The target is a helix-turn-helix transcriptional regulator from a Gemmatimonadota bacterium, possibly one domain of the full protein. Its site spans helical surface, a short loop and the edge of a strand.

Target sequence: MIRFSNTDRRRLARCCHALSDETRLRILERLSTGERCVCELTAALGAGQSRLSFHLKTLRDAGLVRDRRDGRWMYYAIDPEAVAEVGQLLGRVAARPQHQLPVLV

Starting binder, a 77-residue minibinder: NLLALLQRRERRLIDEMKEVFDAYKDWKRRQRRRGRGGASPEDQAFKARMNQLMDQMDEVEELIMQAEQRLAEAAAQ

Backbone model:
């Protein structure tokens, strides 16, 4: 039987909440090729700086991106290990047990 | 009205930021890199221009927030 620890369950829930937005997925697509500043994301996505900063904070608070400040310039990059962990956690529930079939109780 | 004018200004700023980034990326792509110390004059000019645009964006976004707040207050009466 697959069991998430309480910590893993809460982390997975926060990450899935952070990913449940089309703008944040577009941000991740842009970050997939490297670190970007907020101003570059504004230019690429056509969205205001304040709105993007809120989305980036949501991703950072979930641990999916890391930030770096250089003066007034804020840079963001994907945390690839964090993203991979979400995929691994979700994959555990999709694994098909060969010797365990669902049992109606 | 004022909100629509501010939103149009925000759109123009975003478009200009895109133009500045695209031109800078094109310049970087064409460079044969020698030496890696310090920022080039073109890098500094790009950063300065983008700082100006970011300042204008901060201003227009603040004004948009204020206009939206005034409209919300008027609707509550």
């Amino acid at each position: 039987m697959i069991r998430f620890s309480n910590t893993d369950r809460r982390r997975l829930a926060r990450c899935c909440h952070a990913l449940s937005d089309e703008t944040r997925l577009r941000i991740l697509e842009r970050l997939s090729t490297g670190e970007r500043c907020v101003c570059e994301l504004t230019a690429a996505l056509g969205a205001g700086q304040s709105r993007l900063s809120f989305h980036l904070k949501t991703l950072r608070d979930a641990g999916l991106v890391r930030d770096r400040r250089d003066g007034r310039w804020m840079y963001y990059a994907i945390d690839p290990e964090a993203v991979a962990e979400v995929g691994q956690l979700l994959g555990r529930v999709a694994a098909r047990p060969q010797h365990q079939l669902p049992v109606l109780v | 009205n004022l909100l629509a004018l501010l939103q149009r200004r925000e759109r123009r700023l975003i478009d200009e930021m895109k133009e500045v980034f695209d031109a800078y990326k094109d310049w970087k792509r064409r460079q044969r890199r020698r030496g890696r110390g310090g920022a080039s004059p073109e890098d500094q000019a790009f950063k300065a221009r983008m700082n100006q645009l970011m300042d204008q964006m901060d201003e227009v976004e603040e004004l948009i927030m204020q206009a939206e707040q005034r409209l919300a207050e008027a609707a509550a009466q």

On the target, Val38, Cys39, Glu40, Thr42 and Ala43 form a helical patch. A loop of Gly46, Ala47 and Gly48 leads into the polar Gln49, Ser50 and Arg51, while Arg72 and the strand residue Trp73 flank the site. The binder meets this surface with its first two helices. All structures and effects on binding described here are computed, not measured. Each trial places replacements in the current lead, initially the starting binder, and is judged against it.

Trial 1 combines Phe21Met + Lys47Asn + Glu61Ala, and the modelled interface deteriorates sharply. In the lead, Phe21 on the first helix rests against target Cys39 and Glu40. On the second, Lys47 lies against target Trp73, and Glu61 hydrogen-bonds to target Ser50 and the Gln49–Ser50 backbone. Alanine cannot make those side-chain bonds, but the variant has no reliable pose in which to check the cause.

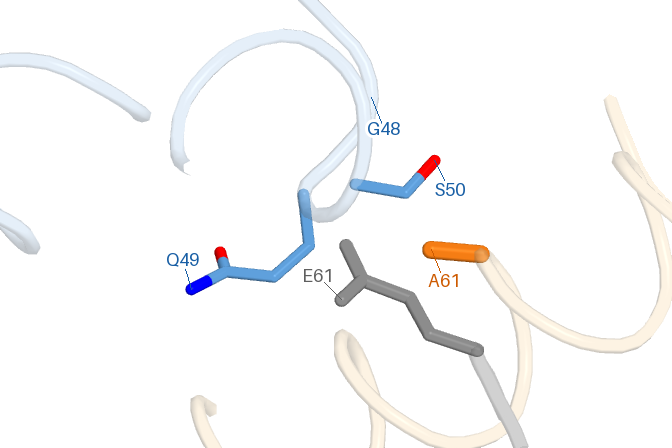
Glu61Ala beside target Gly48, Gln49 and Ser50, with the old side chain gray, the new one orange and target residues blue. Each close-up shows one of several predicted models, with close polar atoms joined by dashes; the description keeps to bonds found in a majority of the models.

Trial 2, Phe21Tyr + Asn51Gln + Asp55Leu, underperforms heavily in silico and cannot be placed with confidence. On the lead's second helix, Asn51 hydrogen-bonds to target Arg72 and Trp73, and Asp55 forms a salt bridge with that arginine. Leucine removes the charge, while glutamine and tyrosine lengthen side chains already touching the target. Any of these could be responsible.

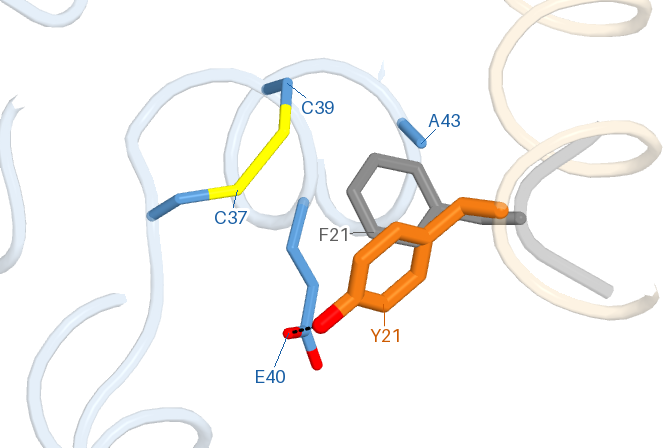
Phe21Tyr with target Cys37, Cys39, Glu40 and Ala43.

With Lys47Glu + Glu61Leu in trial 3, the modelled interface deteriorates greatly, leaving no dependable pose. Lysine's long stem and positive tip generally suit an aromatic ring such as target Trp73 better than glutamate does. Leucine, meanwhile, offers no acceptor to the target backbone that Glu61 engaged.

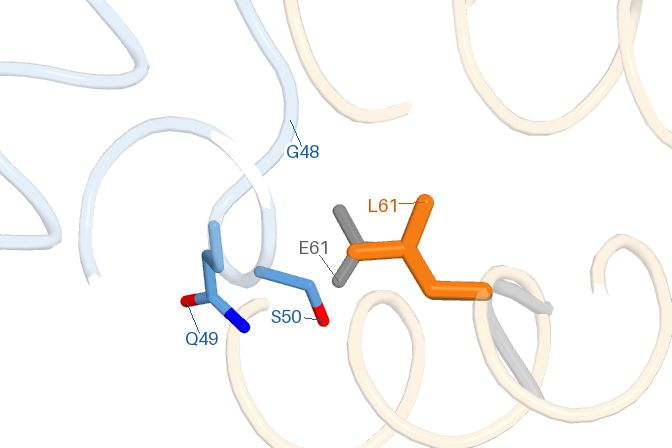
Glu61Leu laid onto the earlier design's pose, near target Gly48, Gln49 and Ser50.

Trial 4 introduces Lys18Leu + Glu61Arg and underperforms by a wide margin in silico. Its placement is uncertain. Lys18, on the first helix, had touched target Ala43, a contact leucine might plausibly keep. Arginine is the stronger suspect, since it puts hydrogen-bond donors where the lead had acceptors.

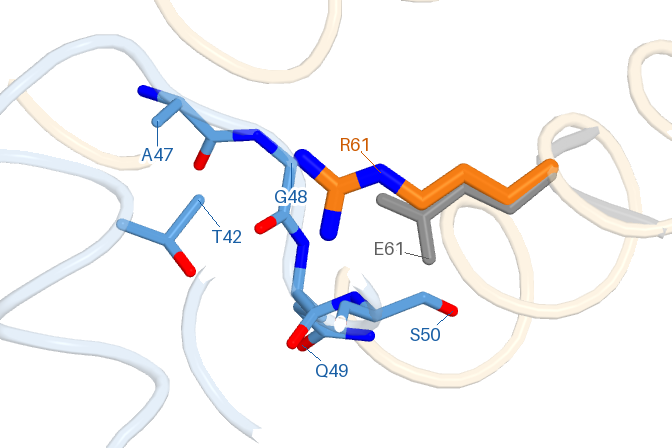
Glu61Arg laid onto the earlier design's pose, among target Thr42, Ala47, Gly48, Gln49 and Ser50.

Ile14Gln + Lys47Glu, in trial 5, makes the modelled interface deteriorate severely, again without a trustworthy pose. Ile14, on the first helix, had covered target Gly46 and Ala47, which offer a polar side chain little beyond backbone. The recurrence of Lys47Glu makes that replacement equally suspect.

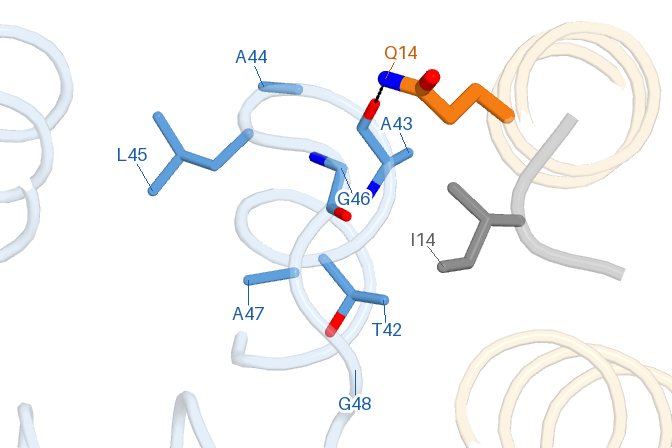
Ile14Gln beside the target stretch from Thr42 to Gly48.

Trial 6 pairs Arg11Gln + Met50Ile and outperforms the lead in silico. On the first helix, Gln11 gives up the arginine's hydrogen bond to the backbone of target Gly46. On the second, Ile50 keeps methionine's contacts with target Cys39 and Trp73, and its more rigid, branched shape may seat better there. Neighbours shift too: binder Phe21 reaches target Trp73 and binder Met57 reaches target Thr42, while binder Asp58 loses its salt bridge to target Arg72. Both replacements are carried forward, with the credit undivided.

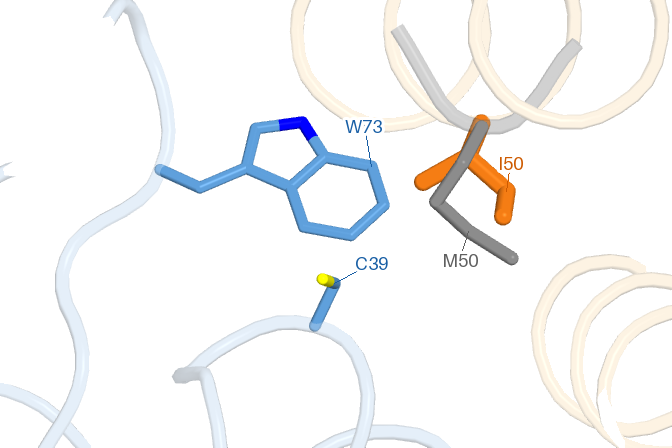
Met50Ile with target Cys39 and Trp73.

In trial 7, Glu10Gln + Met54Gln underperforms badly in silico. Glu10, on the first helix, loses its salt bridge to target Arg51. Met54, on the second, had spanned target Cys39, Gln49 and Trp73, whereas glutamine retains only Gln49. Binder Lys25 also comes near the like-charged target Arg36. The reduced nonpolar coverage at the centre of the site is a plausible cause.

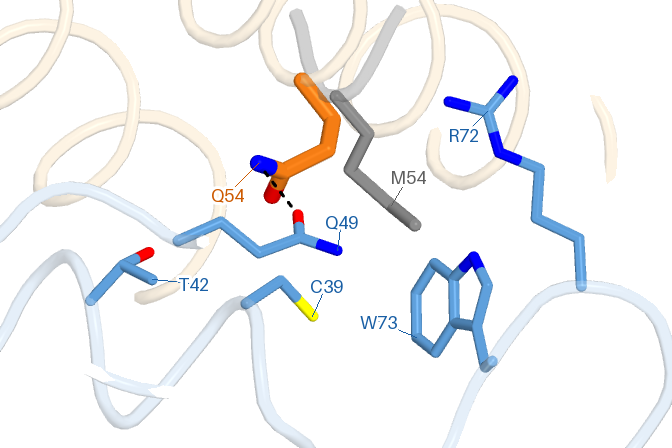
Met54Gln among target Cys39, Thr42, Gln49, Arg72 and Trp73.

Trial 8 brings Phe21Leu + Met57Glu, and the modelled interface improves. Leu21 keeps target Cys39 and Glu40 but relinquishes Cys37 and Trp73. On the second helix, Met57 had simply leaned on target Thr42 and Gln49; Glu57 lies against target Gly48 and hydrogen-bonds to both the backbone and side chain of Gln49. A carboxylate appears well matched to these donors, though leucine may contribute too. The pair joins the current lead.

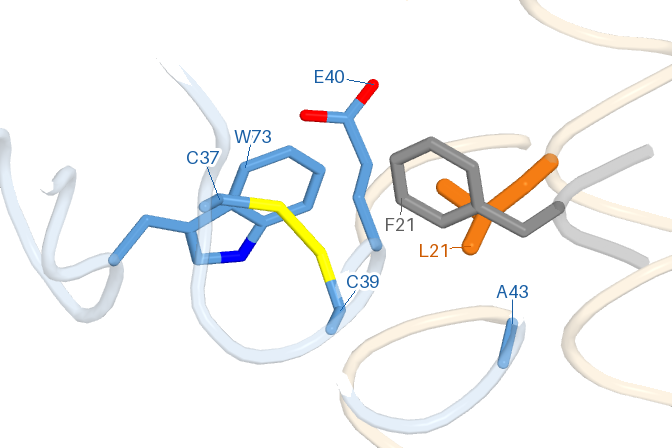
Phe21Leu with target Cys37, Cys39, Glu40, Ala43 and Trp73.

Under Ile14Met + Leu21Thr + Met54His, in trial 9, the modelled interface deteriorates drastically and no convincing pose remains. All three alter nonpolar contacts. Methionine changes the shape presented to target Thr42, Gly46 and Ala47, threonine is shorter and more polar than leucine, and histidine puts a polar ring where Met54 met target Val38 and Cys39.

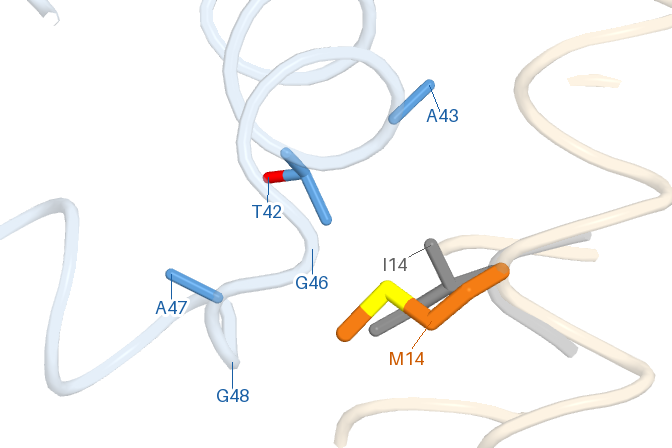
Ile14Met near target Thr42, Ala43, Gly46, Ala47 and Gly48.

Trial 10, Glu10Trp + Ile14Tyr, strongly underperforms in silico. Trp10 trades the salt bridge with target Arg51 for contact with Gly46. Tyr14 hydrogen-bonds to the backbone of target Ala43 but leaves Thr42 and Ala47, and binder Met17 loses target Cys39 and Thr42. The bulky rings may be holding the first helix away from the surface.

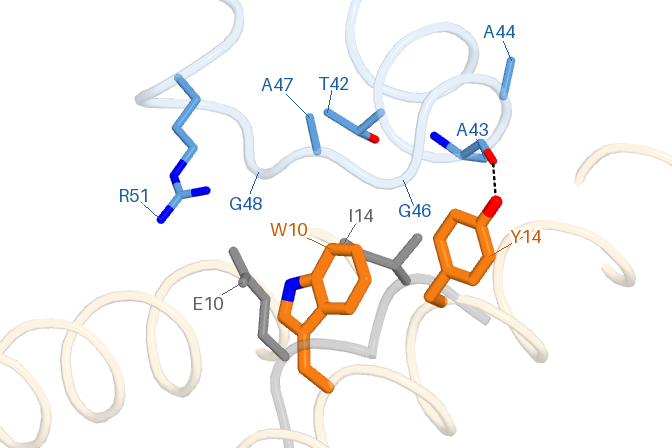
Ile14Tyr and Glu10Trp with target Thr42, Ala43, Gly46, Ala47 and Arg51.

Trial 11 tests Tyr24Trp + Lys25Trp + Glu61Asp, and the modelled interface is essentially unchanged. On the first helix, Trp24 firms up a marginal contact with target Trp73, while position 25 still finds no lasting partner. Asp61 keeps hydrogen bonds to target Ser50 but loses glutamate's bonds to the Gln49 and Arg51 backbone and its salt bridge with Arg51. A shorter acid seems tolerable, unless Trp24 masks a cost. The lead stands.

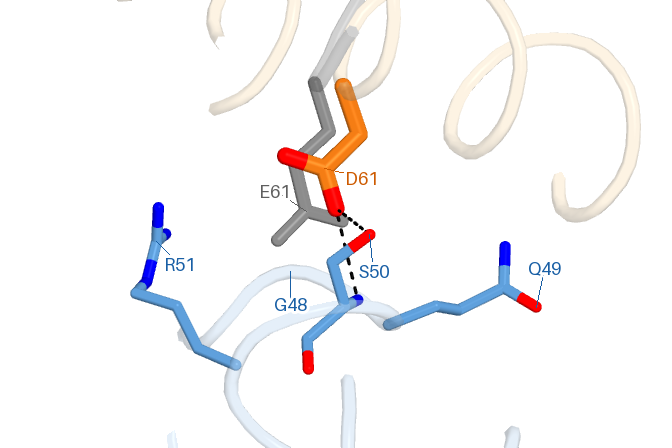
Glu61Asp beside target Gly48, Gln49, Ser50 and Arg51.

Glu10Asp + Lys47Arg + Glu61Arg, in trial 12, underperforms markedly in silico. Arg47 stays against target Trp73 and gains a salt bridge to target Asp70, but Asp10 and Arg61 both lose their hold on target Arg51. Arg61 only grazes target Gly48, and binder Glu57 loses its bond to the target backbone. Reversing the charge at position 61 probably disrupts this whole polar cluster.

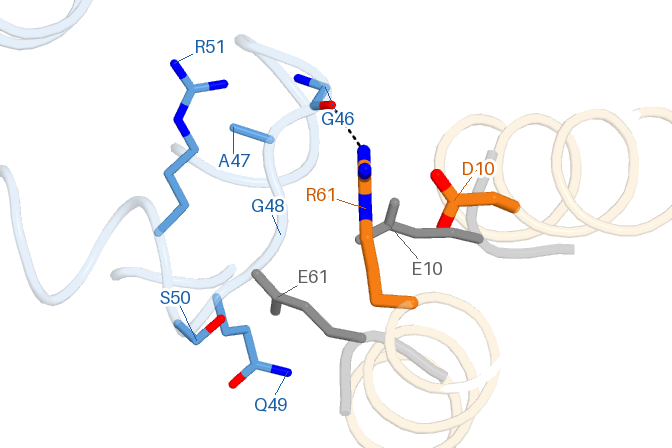
Glu61Arg and Glu10Asp along the target stretch from Gly46 to Arg51.

In trial 13, Leu21Glu + Glu61Tyr causes the modelled interface to deteriorate steeply. Glu21 preserves leucine's contacts but brings a negative charge close to target Glu40. Tyr61 lies against target Ser50 and Arg51 without the former hydrogen bonds or salt bridge. Both residues touch the target, yet neither appears to complement its charge.

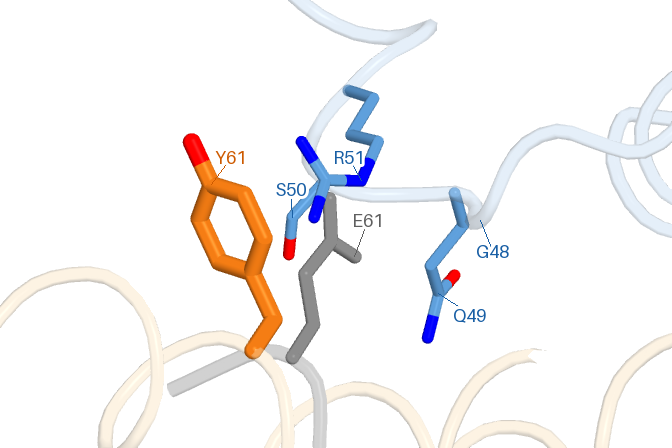
Glu61Tyr with target Gly48, Gln49, Ser50 and Arg51.

Trial 14 makes the conservative pair Ile14Val + Asp55Glu and underperforms in silico. Glu55 maintains the salt bridge to target Arg72, although binder Asp58 loses its hydrogen bond to target Gln49. Valine touches only target Ala43, where isoleucine covered Thr42, Gly46 and Ala47, suggesting that even one carbon matters to the fit.

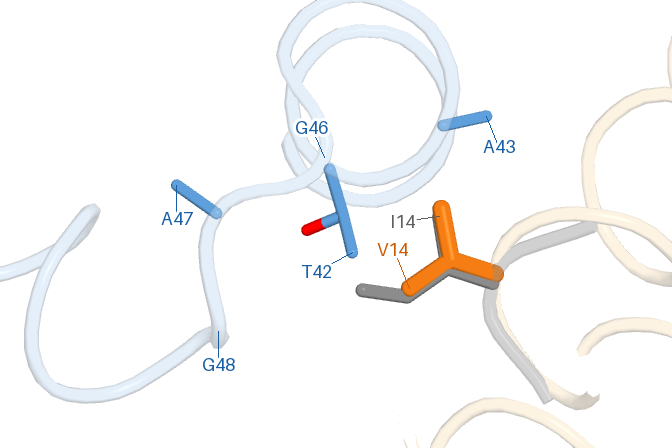
Ile14Val near target Thr42, Ala43, Gly46, Ala47 and Gly48.

With Glu10Asp + Asp58Tyr, trial 15 performs about level with the lead in silico and is not retained. Asp10 loses the salt bridge to target Arg51. On the second helix, Tyr58 merely brushes target Gln49 and Ser50 in place of a hydrogen bond to Gln49. Both polar interactions therefore look dispensable, and Glu10Asp is unlikely to explain trial 12 by itself.

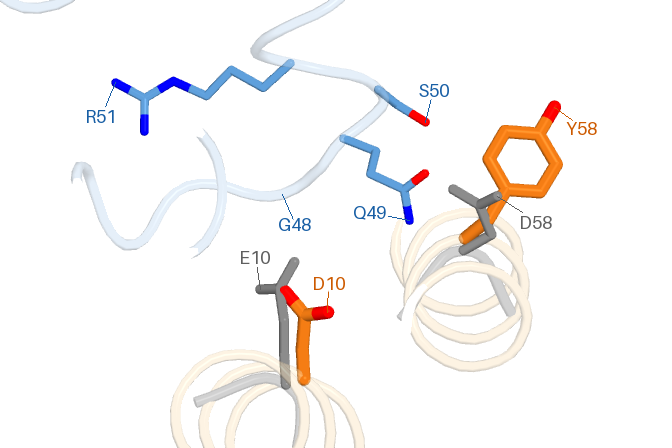
Asp58Tyr and Glu10Asp with target Gly48, Gln49, Ser50 and Arg51.

Trial 16 applies Leu21Ile + Met54Phe + Asp55Asn, and the modelled interface deteriorates greatly, with no settled pose. Isoleucine moves the branch point beside target Cys39 and Glu40, phenylalanine stiffens a central contact, and asparagine removes the charge facing target Arg72. Their effects cannot be separated.

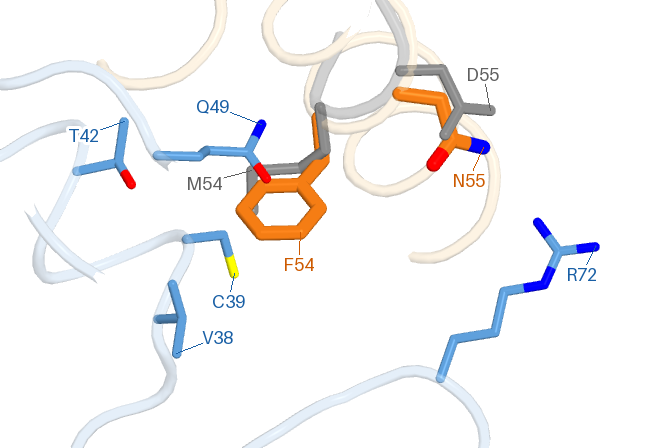
Met54Phe and Asp55Asn among target Val38, Cys39, Thr42, Gln49 and Arg72.

Lys47Met + Met54Phe, in trial 17, underperforms severely in silico and also lacks a credible pose. Met47 removes the positive charge beside target Trp73. Together with the glutamine and histidine variants, the result suggests that position 54 needs a side chain both nonpolar and flexible to fit among target Val38, Cys39 and Gln49, though it is never changed alone.

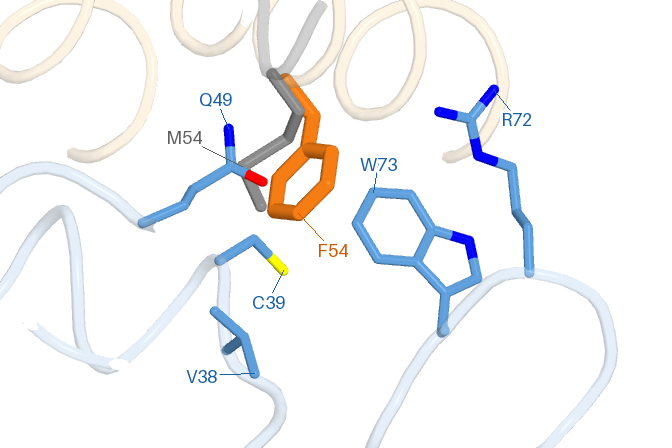
Met54Phe with target Val38, Cys39, Gln49, Arg72 and Trp73.

For trial 18, Leu21Ala + Asn51Tyr + Asp58Phe, the modelled interface deteriorates profoundly and the placement is unreliable. Alanine offers little surface to target Cys39 and Glu40, and tyrosine may be too large to reproduce the hydrogen bond from Asn51 to target Trp73. Since position 58 has already tolerated a ring, these two are the likelier causes.

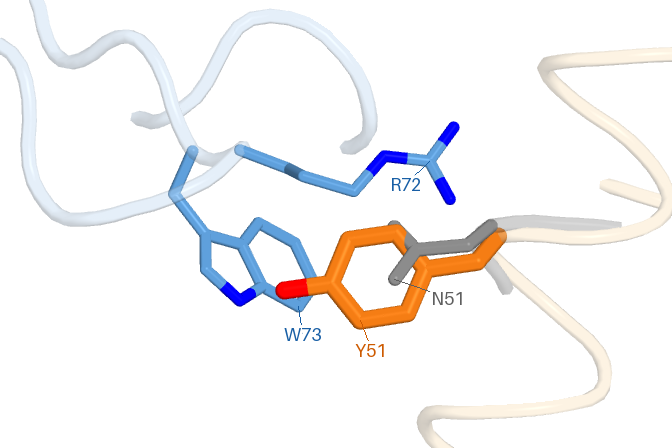
Asn51Tyr beside target Arg72 and Trp73.

Trial 19 combines Leu5Arg + Met17Ile + Asp58Leu and outperforms the lead in silico. On the first helix, position 5 makes no persistent target contact before or after, and Ile17 only skims target Cys39, Thr42 and Ala43, where methionine sat against the first two. Leu58 exchanges a hydrogen bond to target Gln49 for packing against it. Leucine favours helices more than aspartate does and relieves a crowd of binder acids, which may help, but the contacts alone do not explain the gain. All three replacements are kept.

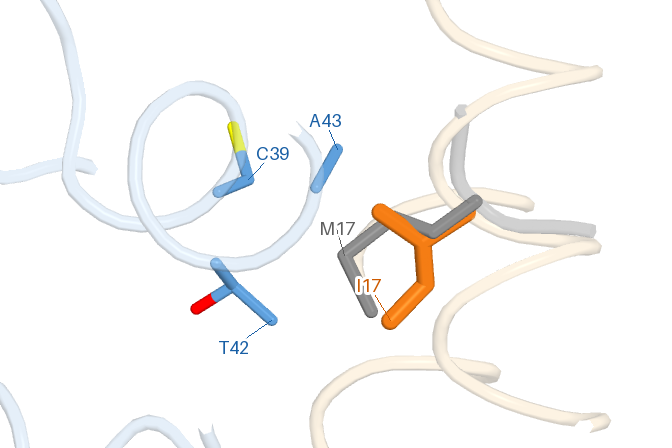
Met17Ile near target Cys39, Thr42 and Ala43.

This design is the best overall. It carries Leu5Arg + Arg11Gln + Met17Ile + Phe21Leu + Met50Ile + Met57Glu + Asp58Leu, has a confidently predicted interface, and far outperforms the starting binder in silico.

Final binder: NLLARLQRREQRLIDEIKEVLDAYKDWKRRQRRRGRGGASPEDQAFKARINQLMDQELEVEELIMQAEQRLAEAAAQ

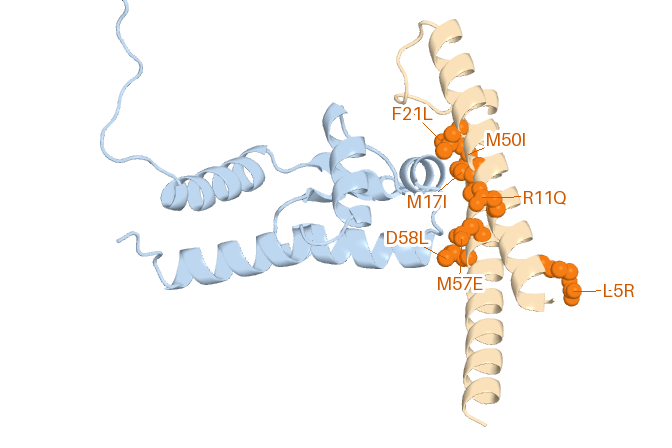
The whole final complex, with the target pale blue, the binder pale orange and side chains that differ from the start as orange spheres.

For this target, the predictions favour a closely fitted aliphatic centre with polar contacts on either side. Binder Ile14 covers target Thr42, Gly46 and Ala47; Leu21 meets target Cys39 and Glu40; Ile50 bridges target Cys39 and Trp73; and flexible Met54 lies among target Val38, Cys39 and Gln49. Shape seems to matter as much as hydrophobicity, since even similar residues at positions 14 and 21 appear in underperforming designs.

Toward target Gln49, Ser50 and Arg51, the predictions favour carboxylates, with glutamate at binder position 57 and an acid at 61. Position 58 between them can be nonpolar, and the salt bridge from Glu10 appears optional. Toward target Arg72 and Trp73, they favour keeping binder Lys47, the compact Asn51 and the acidic Asp55.

The changes to avoid are a neutral or positive residue at binder position 61, an acid facing target Glu40, and polar or aromatic side chains at binder positions 14 and 54. Because every trial changes several residues, these preferences are inferences from recurring patterns in the predictions.